Mutations in a minibinder against dTDP-4-dehydrorhamnose 3,5-epimerase

A binder at this site had to cover exposed nonpolar side chains on the target's strands while accommodating charged and polar groups nearby, which are costly to bury without partners. The target was dTDP-4-dehydrorhamnose 3,5-epimerase from Parvibaculum sp., and the binder was a helical protein of 79 residues. All structures and binding outcomes here are predictions, with no experimental measurements behind them.

Target sequence: MTPLASHFDSRGDLTEIFRQSWTREFQALQWNLVRSEANTLRGFHVHPRHHDYLVMVDGLMQIALKDMRPGSPTENLAVTLSLDAAIPASIAIPPGVGHGFYFPDKAIHIYSVSEYWSREEEIGCRWDDPELGISWGAPDAMLSHRDETAGTYSKMLTEYIARTERLFHENAGTAHA

Starting binder: HRRRFPSDEDMLRQVLAAVRNDEPFTPEEIREILRRAAGGELAEKYGGADMSISITLAIAAVDPEALARVNRAYLRKLR

Backbone model:
């Protein structure tokens, strides 16, 4: 979580939310604005290839993160944090870090992706799966159809590992070529 | 004994050692570690996203209460 600087004058304020020069890790290719109703949960998702970069515009987000990367020093560790738009900050989520968002009240956030959307980047599980091990405190959260019908964390992890192995072979083939 | 971080590499080494040895952090140490993870020399070389996430997760594993206090202190600045 990275604090953002706000500049104030008599007309209001300005906060720079992103400059491409702030990072060499990813390119912010596509930006989305998301409006969430109170009691909305989005997740739990992981992306094999792309970074997400997000900032709250209005309201509060409770974010959960889980490192699903095989061989990472923090493999299988999870954390929950809160972000509020009133204190501007950003989060960049690298590939292989699982994430989900709970909005107790109405909220607006914006986020970028470093790859255009594809179905193969849409890997997830149920937010309340016991093996995921995240306590949300959101017993009747509103979910998308995809998130409501998602499977187990074990299946999500298997799909992620299979996808990353496929990407590794593609990159190794490219390096050989 | 309060940890000292002469360089960002020393900081990373000490954070990883604390995780391996199950050693807690002070709130002051957590704030300094997170600040340098987001914007220090290692963040410029290896990526601030990877550094911030990995270090946050490492701290949560050994000292979740101290990390929660830092997050609550952030939220209190709304008032």
């Amino acid at each position: 979580m990275t604090p953002l600087a706000s500049h104030f004058d008599s007309r209001g304020d300005l906060t720079e939310i992103f400059r491409q020069s702030w990072t060499r890790e990813f390119q912010a290719l596509q930006w989305n604005l998301v409006r969430s109703e109170a009691n909305t949960l989005r997740g739990f998702h992981v992306h094999p290839r792309h970074h997400d970069y997000l900032v709250m515009v209005d309201g509060l987000m409770q974010i959960a993160l889980k490192d699903m990367r095989p061989g990472s020093p923090t493999e299988n560790l999870a954390v929950t944090l809160s972000l509020d738009a009133a204190i501007p900050a950003s989060i960049a989520i690298p590939p292989g870090v699982g994430h989900g968002f709970y909005f107790p009240d109405k909220a607006i956030h914006i986020y970028s992706v470093s790859e255009y959307w594809s179905r193969e980047e849409e890997i997830g599980c149920r937010w309340d799966d016991p093996e995921l091990g995240i306590s949300w405190g959101a017993p009747d959260a509103m979910l998308s159809h995809r998130d409501e019908t998602a499977g187990t964390y074990s299946k999500m992890l298997t799909e992620y590992i299979a996808r990353t192995e496929r990407l590794f072979h593609e990159n190794a083939g490219t390096a050989h070529a | 004994h309060r940890r000292r971080f002469p360089s960002d590499e020393d900081m990373l080494r000490q954070v990883l050692a604390a995780v391996r040895n199950d050693e807690p952090f002070t709130p002051e140490e957590i704030r300094e570690i997170l600040r340098r993870a987001a914007g220090g020399e290692l963040a410029e070389k290896y990526g601030g996203a990877d550094m911030s996430i990995s270090i946050t997760l490492a701290i949560a594993a050994v000292d979740p209460e101290a990390l929660a206090r830092v997050n609550r202190a952030y939220l209190r600045k709304l008032r």

The binder's fourth helix supplied much of the starting interface. Its residues 48 to 50 made backbone hydrogen bonds to target Glu25, its Asp50 and Ser54 engaged target Arg69, and its Ile53 and Leu57 lay on largely nonpolar surface. A script chose the mutations, and each mutant was built from, and compared with, the best design so far.

1. E44R, A60E and V62R together gave a predicted gain and were carried forward. Binder Glu60 rested on target Val79 as alanine had, while positions 44 and 62 had no lasting contact before or after. The binder shifted, bringing its Ala38 against target Thr2 and its own Arg69 against target Pro73, with a hydrogen bond to that backbone. These contacts may explain the gain, but no single mutation could be credited.

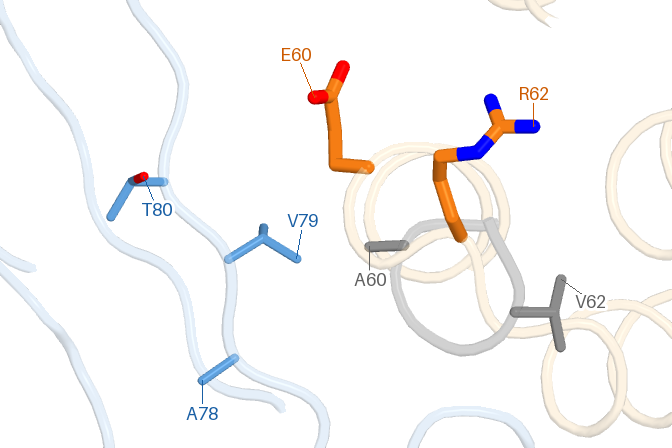
A60E and V62R near target Ala78, Val79 and Thr80, with old side chains in gray, new ones in orange and target residues in blue. Only one of the repeated predictions is pictured each time, with dashes for its possible hydrogen bonds; some don't hold up in repeat predictions, and the text doesn't count them.

2. The mutant with R31D, G47N and I53V was predicted to bind worse. Binder position 31 stayed clear of the target, Asn47 lay more fully against target Glu25 than glycine had, and Val53 kept isoleucine's contacts with target Pro94 and Val97. The pose moved, adding contacts with target Met1 and Leu81 but drawing binder Arg69 and Val70 off target Pro73. That exchange may have been unfavorable, though its cause was unclear.

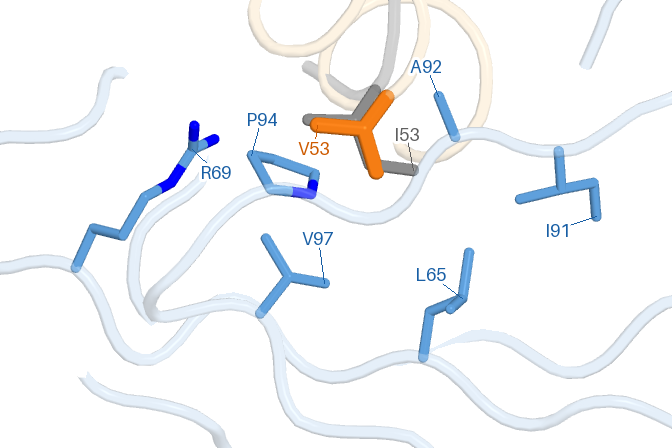
I53V among target Leu65, Pro94 and Val97.

3. S54A was predicted to destabilize the complex greatly. Binder Ser54 had hydrogen-bonded to target Arg69, and with alanine there the binder could not be placed reliably. Since only a hydroxyl was removed, a hydrogen-bonding group appeared to matter at this point on the fourth helix.

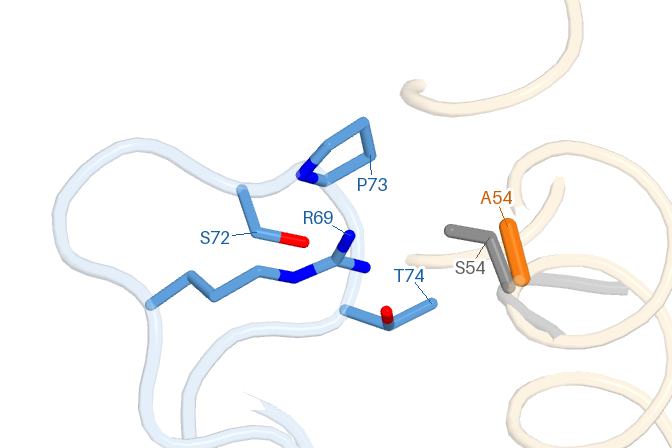
S54A beside target Arg69, Ser72, Pro73 and Thr74.

4. R31D alone left predicted binding about the same and was not kept. In the binder's second helix, aspartate touched target Pro3 where arginine had made no steady contact, and binder Thr56 gained a hydrogen bond to the backbone of target Met1. The added contacts brought no evident benefit. The loss in mutant 2 therefore probably involved its other mutations.

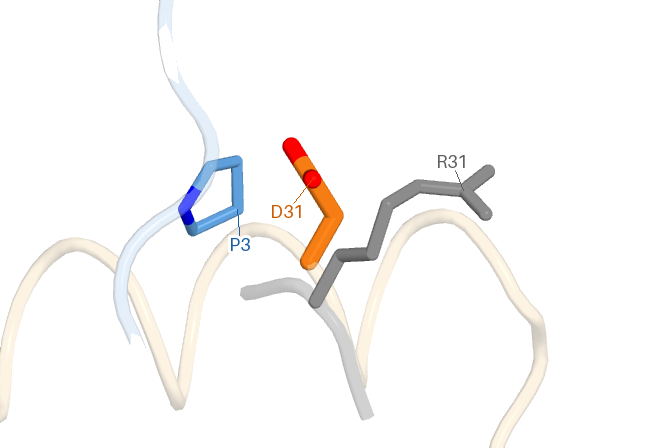
R31D next to target Pro3.

5. Combining G47Y, E60I and A66Y caused a large predicted loss. Binder Gly47 had grazed target Glu25, binder Glu60 had lain on target Val79, and binder Ala66 had just reached target Pro73, Thr74 and Leu77. No dependable pose emerged for the mutant. Tyrosines in place of very small residues may have crowded the interface, but the mutations were not separated.

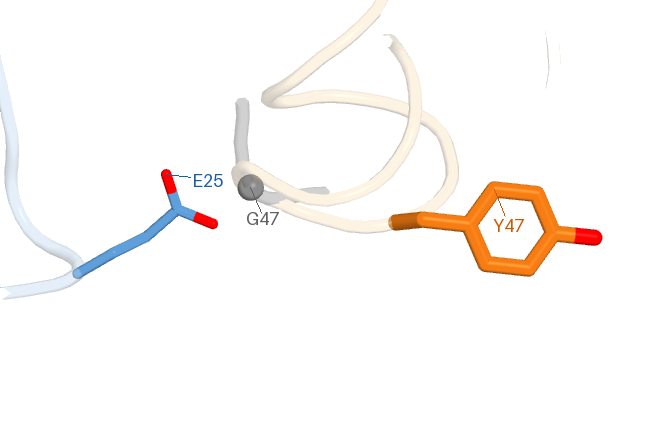
G47Y near target Glu25, with the mutant laid onto the earlier design's pose.

6. With A38K, S54Q and A66L, the binder was predicted to bind far more weakly. Its Ala38 had touched target Thr2, its Ser54 had bonded to target Arg69, and its Ala66 had skimmed the surface around target Pro73. The mutant's placement was too uncertain to assign contacts. All three side chains grew, and any of them could have fitted poorly.

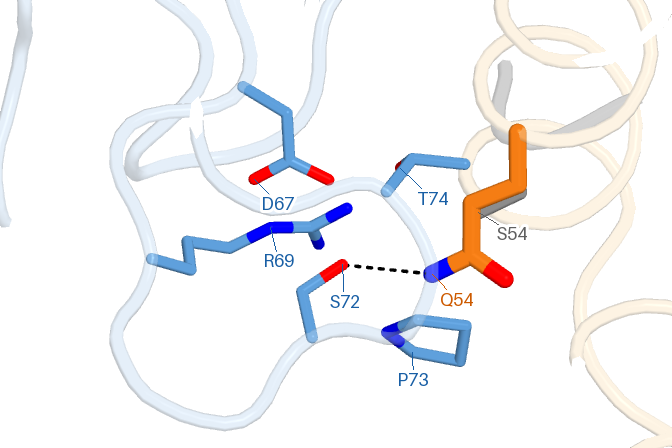
S54Q with target Asp67, Arg69, Ser72, Pro73 and Thr74.

7. L57V was predicted to diminish binding. Binder Leu57, on the fourth helix, had reached target Leu65, Asp67, Thr74, Leu77 and Val79. Valine no longer reached Asp67, and binder Ala38 also left target Thr2. The shorter side chain probably filled this patch less well, and valine is also less suited to helices.

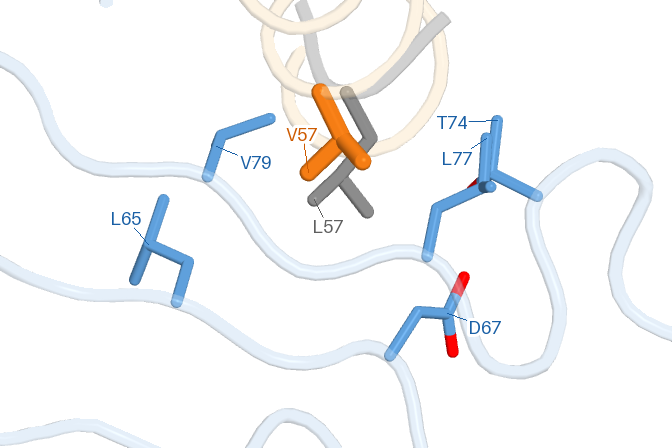
L57V against target Leu65, Asp67, Thr74, Leu77 and Val79.

8. D50W brought a large predicted loss. Binder Asp50 had formed a salt bridge with target Arg69 and a backbone hydrogen bond to target Glu25, despite lying near that residue's like charge. Tryptophan left no trustworthy pose. Losing the salt bridge, adding a bulky ring, or both presumably outweighed any relief of repulsion.

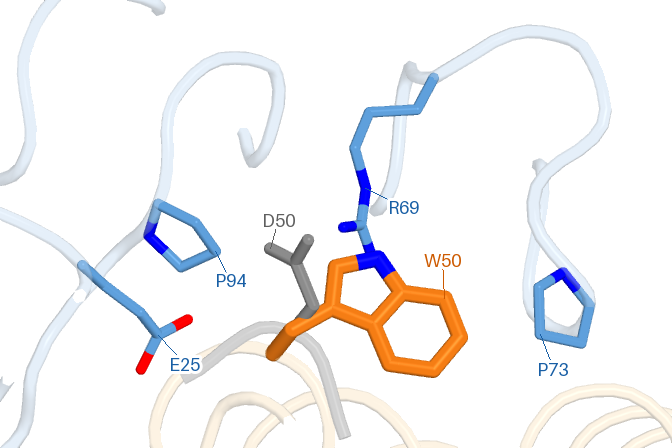
D50W near target Glu25, Arg69, Pro73 and Pro94.

9. S52N, I53F and D63E were together predicted to destabilize the complex. Binder Asn52 bonded to the backbone of target Met1, which serine had only brushed, and binder Phe53 added target Leu65 to its contacts with Pro94 and Val97. However, binder Glu63 lost aspartate's contact with target Leu77. The pose shifted toward target Met1 and Leu81, giving up contacts with target Thr2 and Asp67 and the hydrogen bond to target Pro73. Local additions seemed to come at the expense of the wider fit.

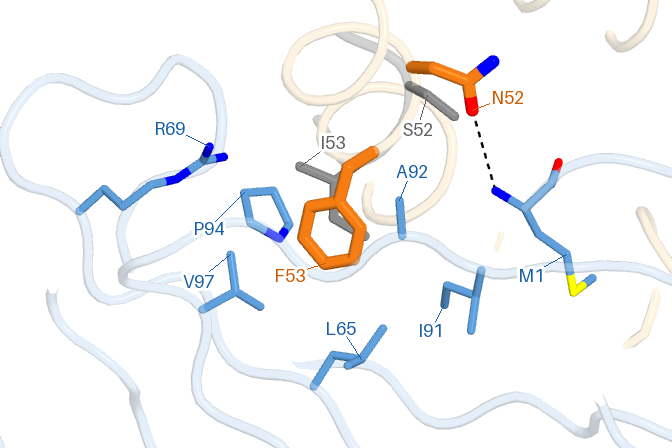
I53F and S52N with target Met1, Leu65, Pro94 and Val97.

10. The D63L mutant was predicted to bind far worse. Asp63, in a binder loop, had rested against target Leu77, and the mutant had no credible docked arrangement. Leucine might seem a natural partner there, so the contacts did not explain the result. Aspartate may have helped shape the loop.

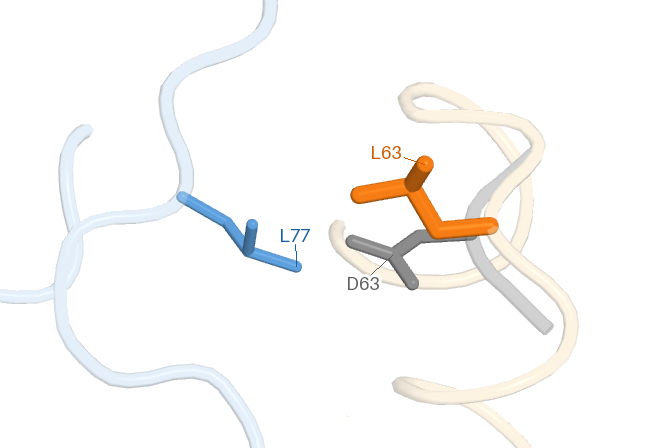
D63L beside target Leu77.

11. L57F was predicted to diminish binding sharply. Leucine had nestled among target Leu65, Asp67, Thr74, Leu77 and Val79, whereas phenylalanine left the binder's position unresolved. Taken with L57V, this suggested a space fitted to leucine, with valine too short and an aromatic ring too large or differently shaped.

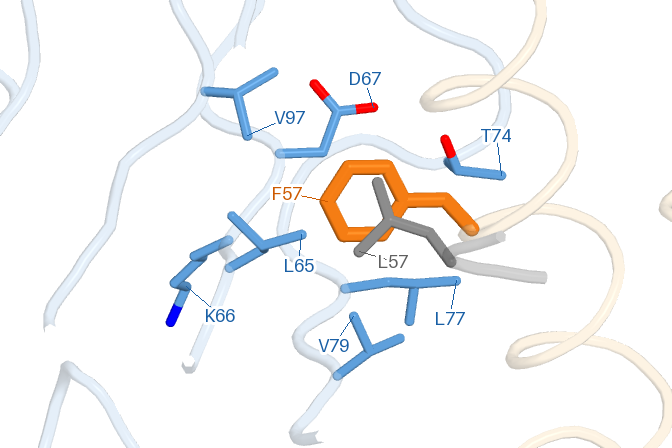
L57F among target Leu65, Asp67, Thr74, Leu77 and Val79.

12. K45L made no appreciable difference to predicted binding and was not retained. Neither lysine nor leucine at this site in the binder's third helix held a contact with the target, consistent with the neutral result.

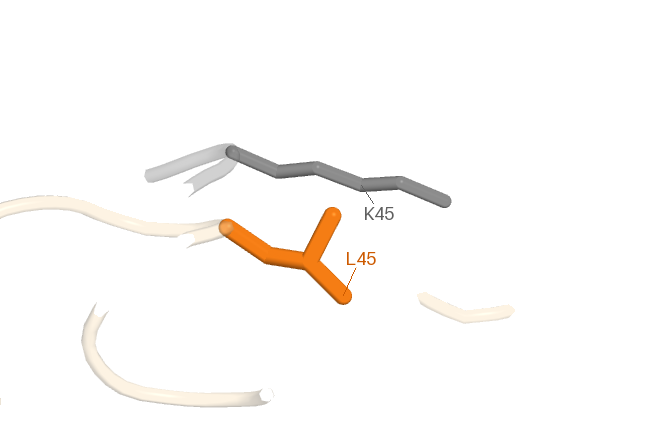
K45L, with no target residue close enough to be drawn.

13. S54N was predicted to boost binding and was carried forward. The hydrogen bond from binder position 54 moved from target Arg69 to target Thr74. Asparagine reaches farther than serine, and its amide offers both donor and acceptor groups, which probably suited this target loop better.

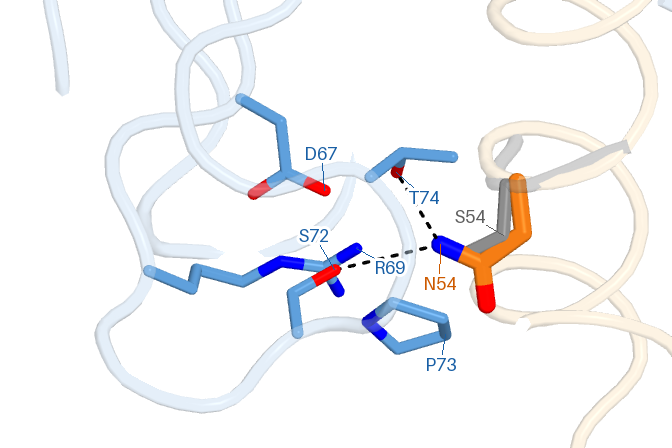
S54N beside target Arg69, Ser72, Pro73 and Thr74.

14. A73Y produced a predicted gain and joined the best design so far. On the binder's fifth helix, alanine had scarcely reached target Pro73, whereas tyrosine packed against it. Binder Glu60 and Ala61 also gained contacts with target Leu81 and Leu77, respectively. Aromatic rings often sit favorably against proline, a plausible source of the gain.

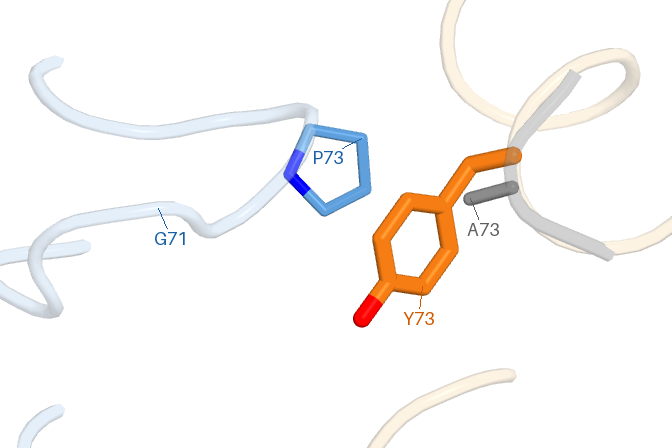
A73Y near target Gly71 and Pro73.

15. The N54A mutant was predicted to bind much more weakly. In the best design so far, binder Asn54 hydrogen-bonded to target Ser72 and Thr74 and lay against Pro73, but alanine only grazed Thr74. Binder Glu60 also lost target Leu81, and new contacts with target Met1 and Glu25 evidently did not compensate. As with S54A, the likely cause was removal of the polar group.

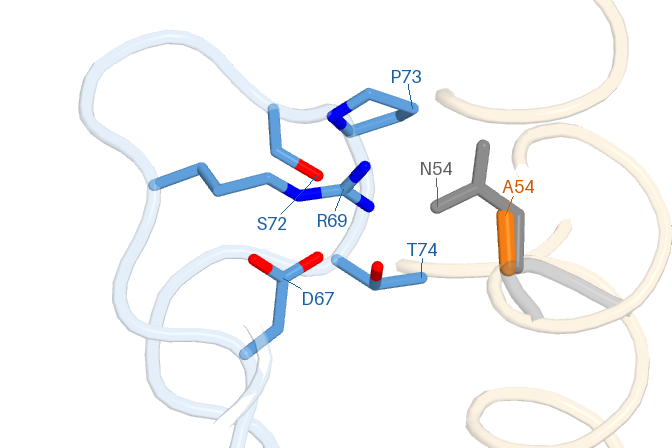
N54A with target Arg69, Ser72, Pro73 and Thr74.

16. A49V was predicted to stabilize the complex and was kept. Near the start of the binder's fourth helix, valine preserved alanine's backbone hydrogen bond to target Glu25 and added packing against target Glu25, Phe26, His51, Ala92 and Pro94. Binder Ile53 lost touch with target Val97, but filling this unused space apparently mattered more.

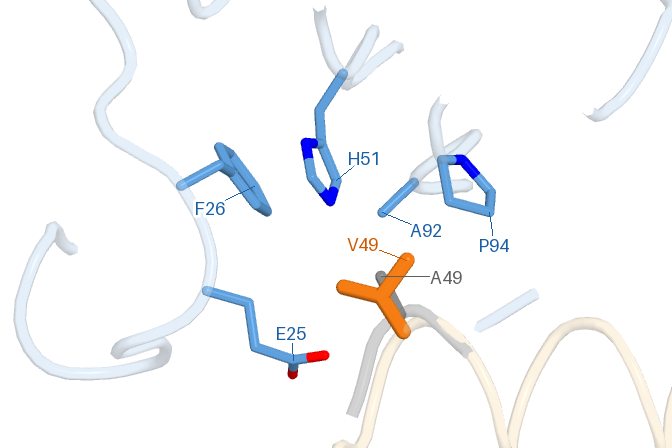
A49V among target Glu25, Phe26, His51, Ala92 and Pro94.

Mutant 16 was the best design overall, carrying E44R, A49V, S54N, A60E, V62R and A73Y. It was predicted to bind far better than the starting design, and its interface was modelled with confidence.

Final binder: HRRRFPSDEDMLRQVLAAVRNDEPFTPEEIREILRRAAGGELARKYGGVDMSINITLAIEARDPEALARVNRYYLRKLR

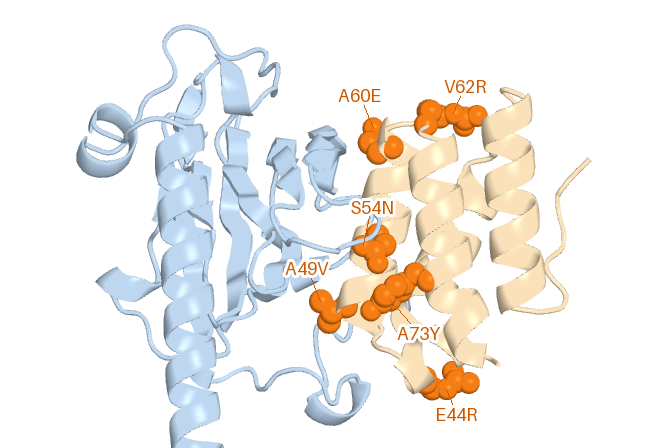
The whole final complex, with the target in pale blue, the binder in pale orange and side chains that differ from the start as orange spheres.

The predictions favored an interface carried by the binder's fourth helix, with closely fitted nonpolar side chains beside polar ones. On the binder, that meant valine at 49 near target Phe26 and Pro94, aspartate at 50 opposite target Arg69, a hydrogen-bonding residue at 54, preferably asparagine, facing target Ser72 and Thr74, and leucine at 57 on the target's strands. They also favored tyrosine at binder position 73 against target Pro73, and keeping binder Asp63. Binder Ile53 remained the safer choice, although its replacements were tested only in combinations.

The predictions argued against alanine at binder position 54, tryptophan at 50, valine or phenylalanine at 57 and leucine at 63, and, less certainly, against larger residues at 47 and 66. Single mutations at 31 and 45 offered little. Extra contacts alone did not ensure a predicted gain, and added packing was favored where the polar contacts of binder positions 50 and 54 and the fit of Leu57 were preserved.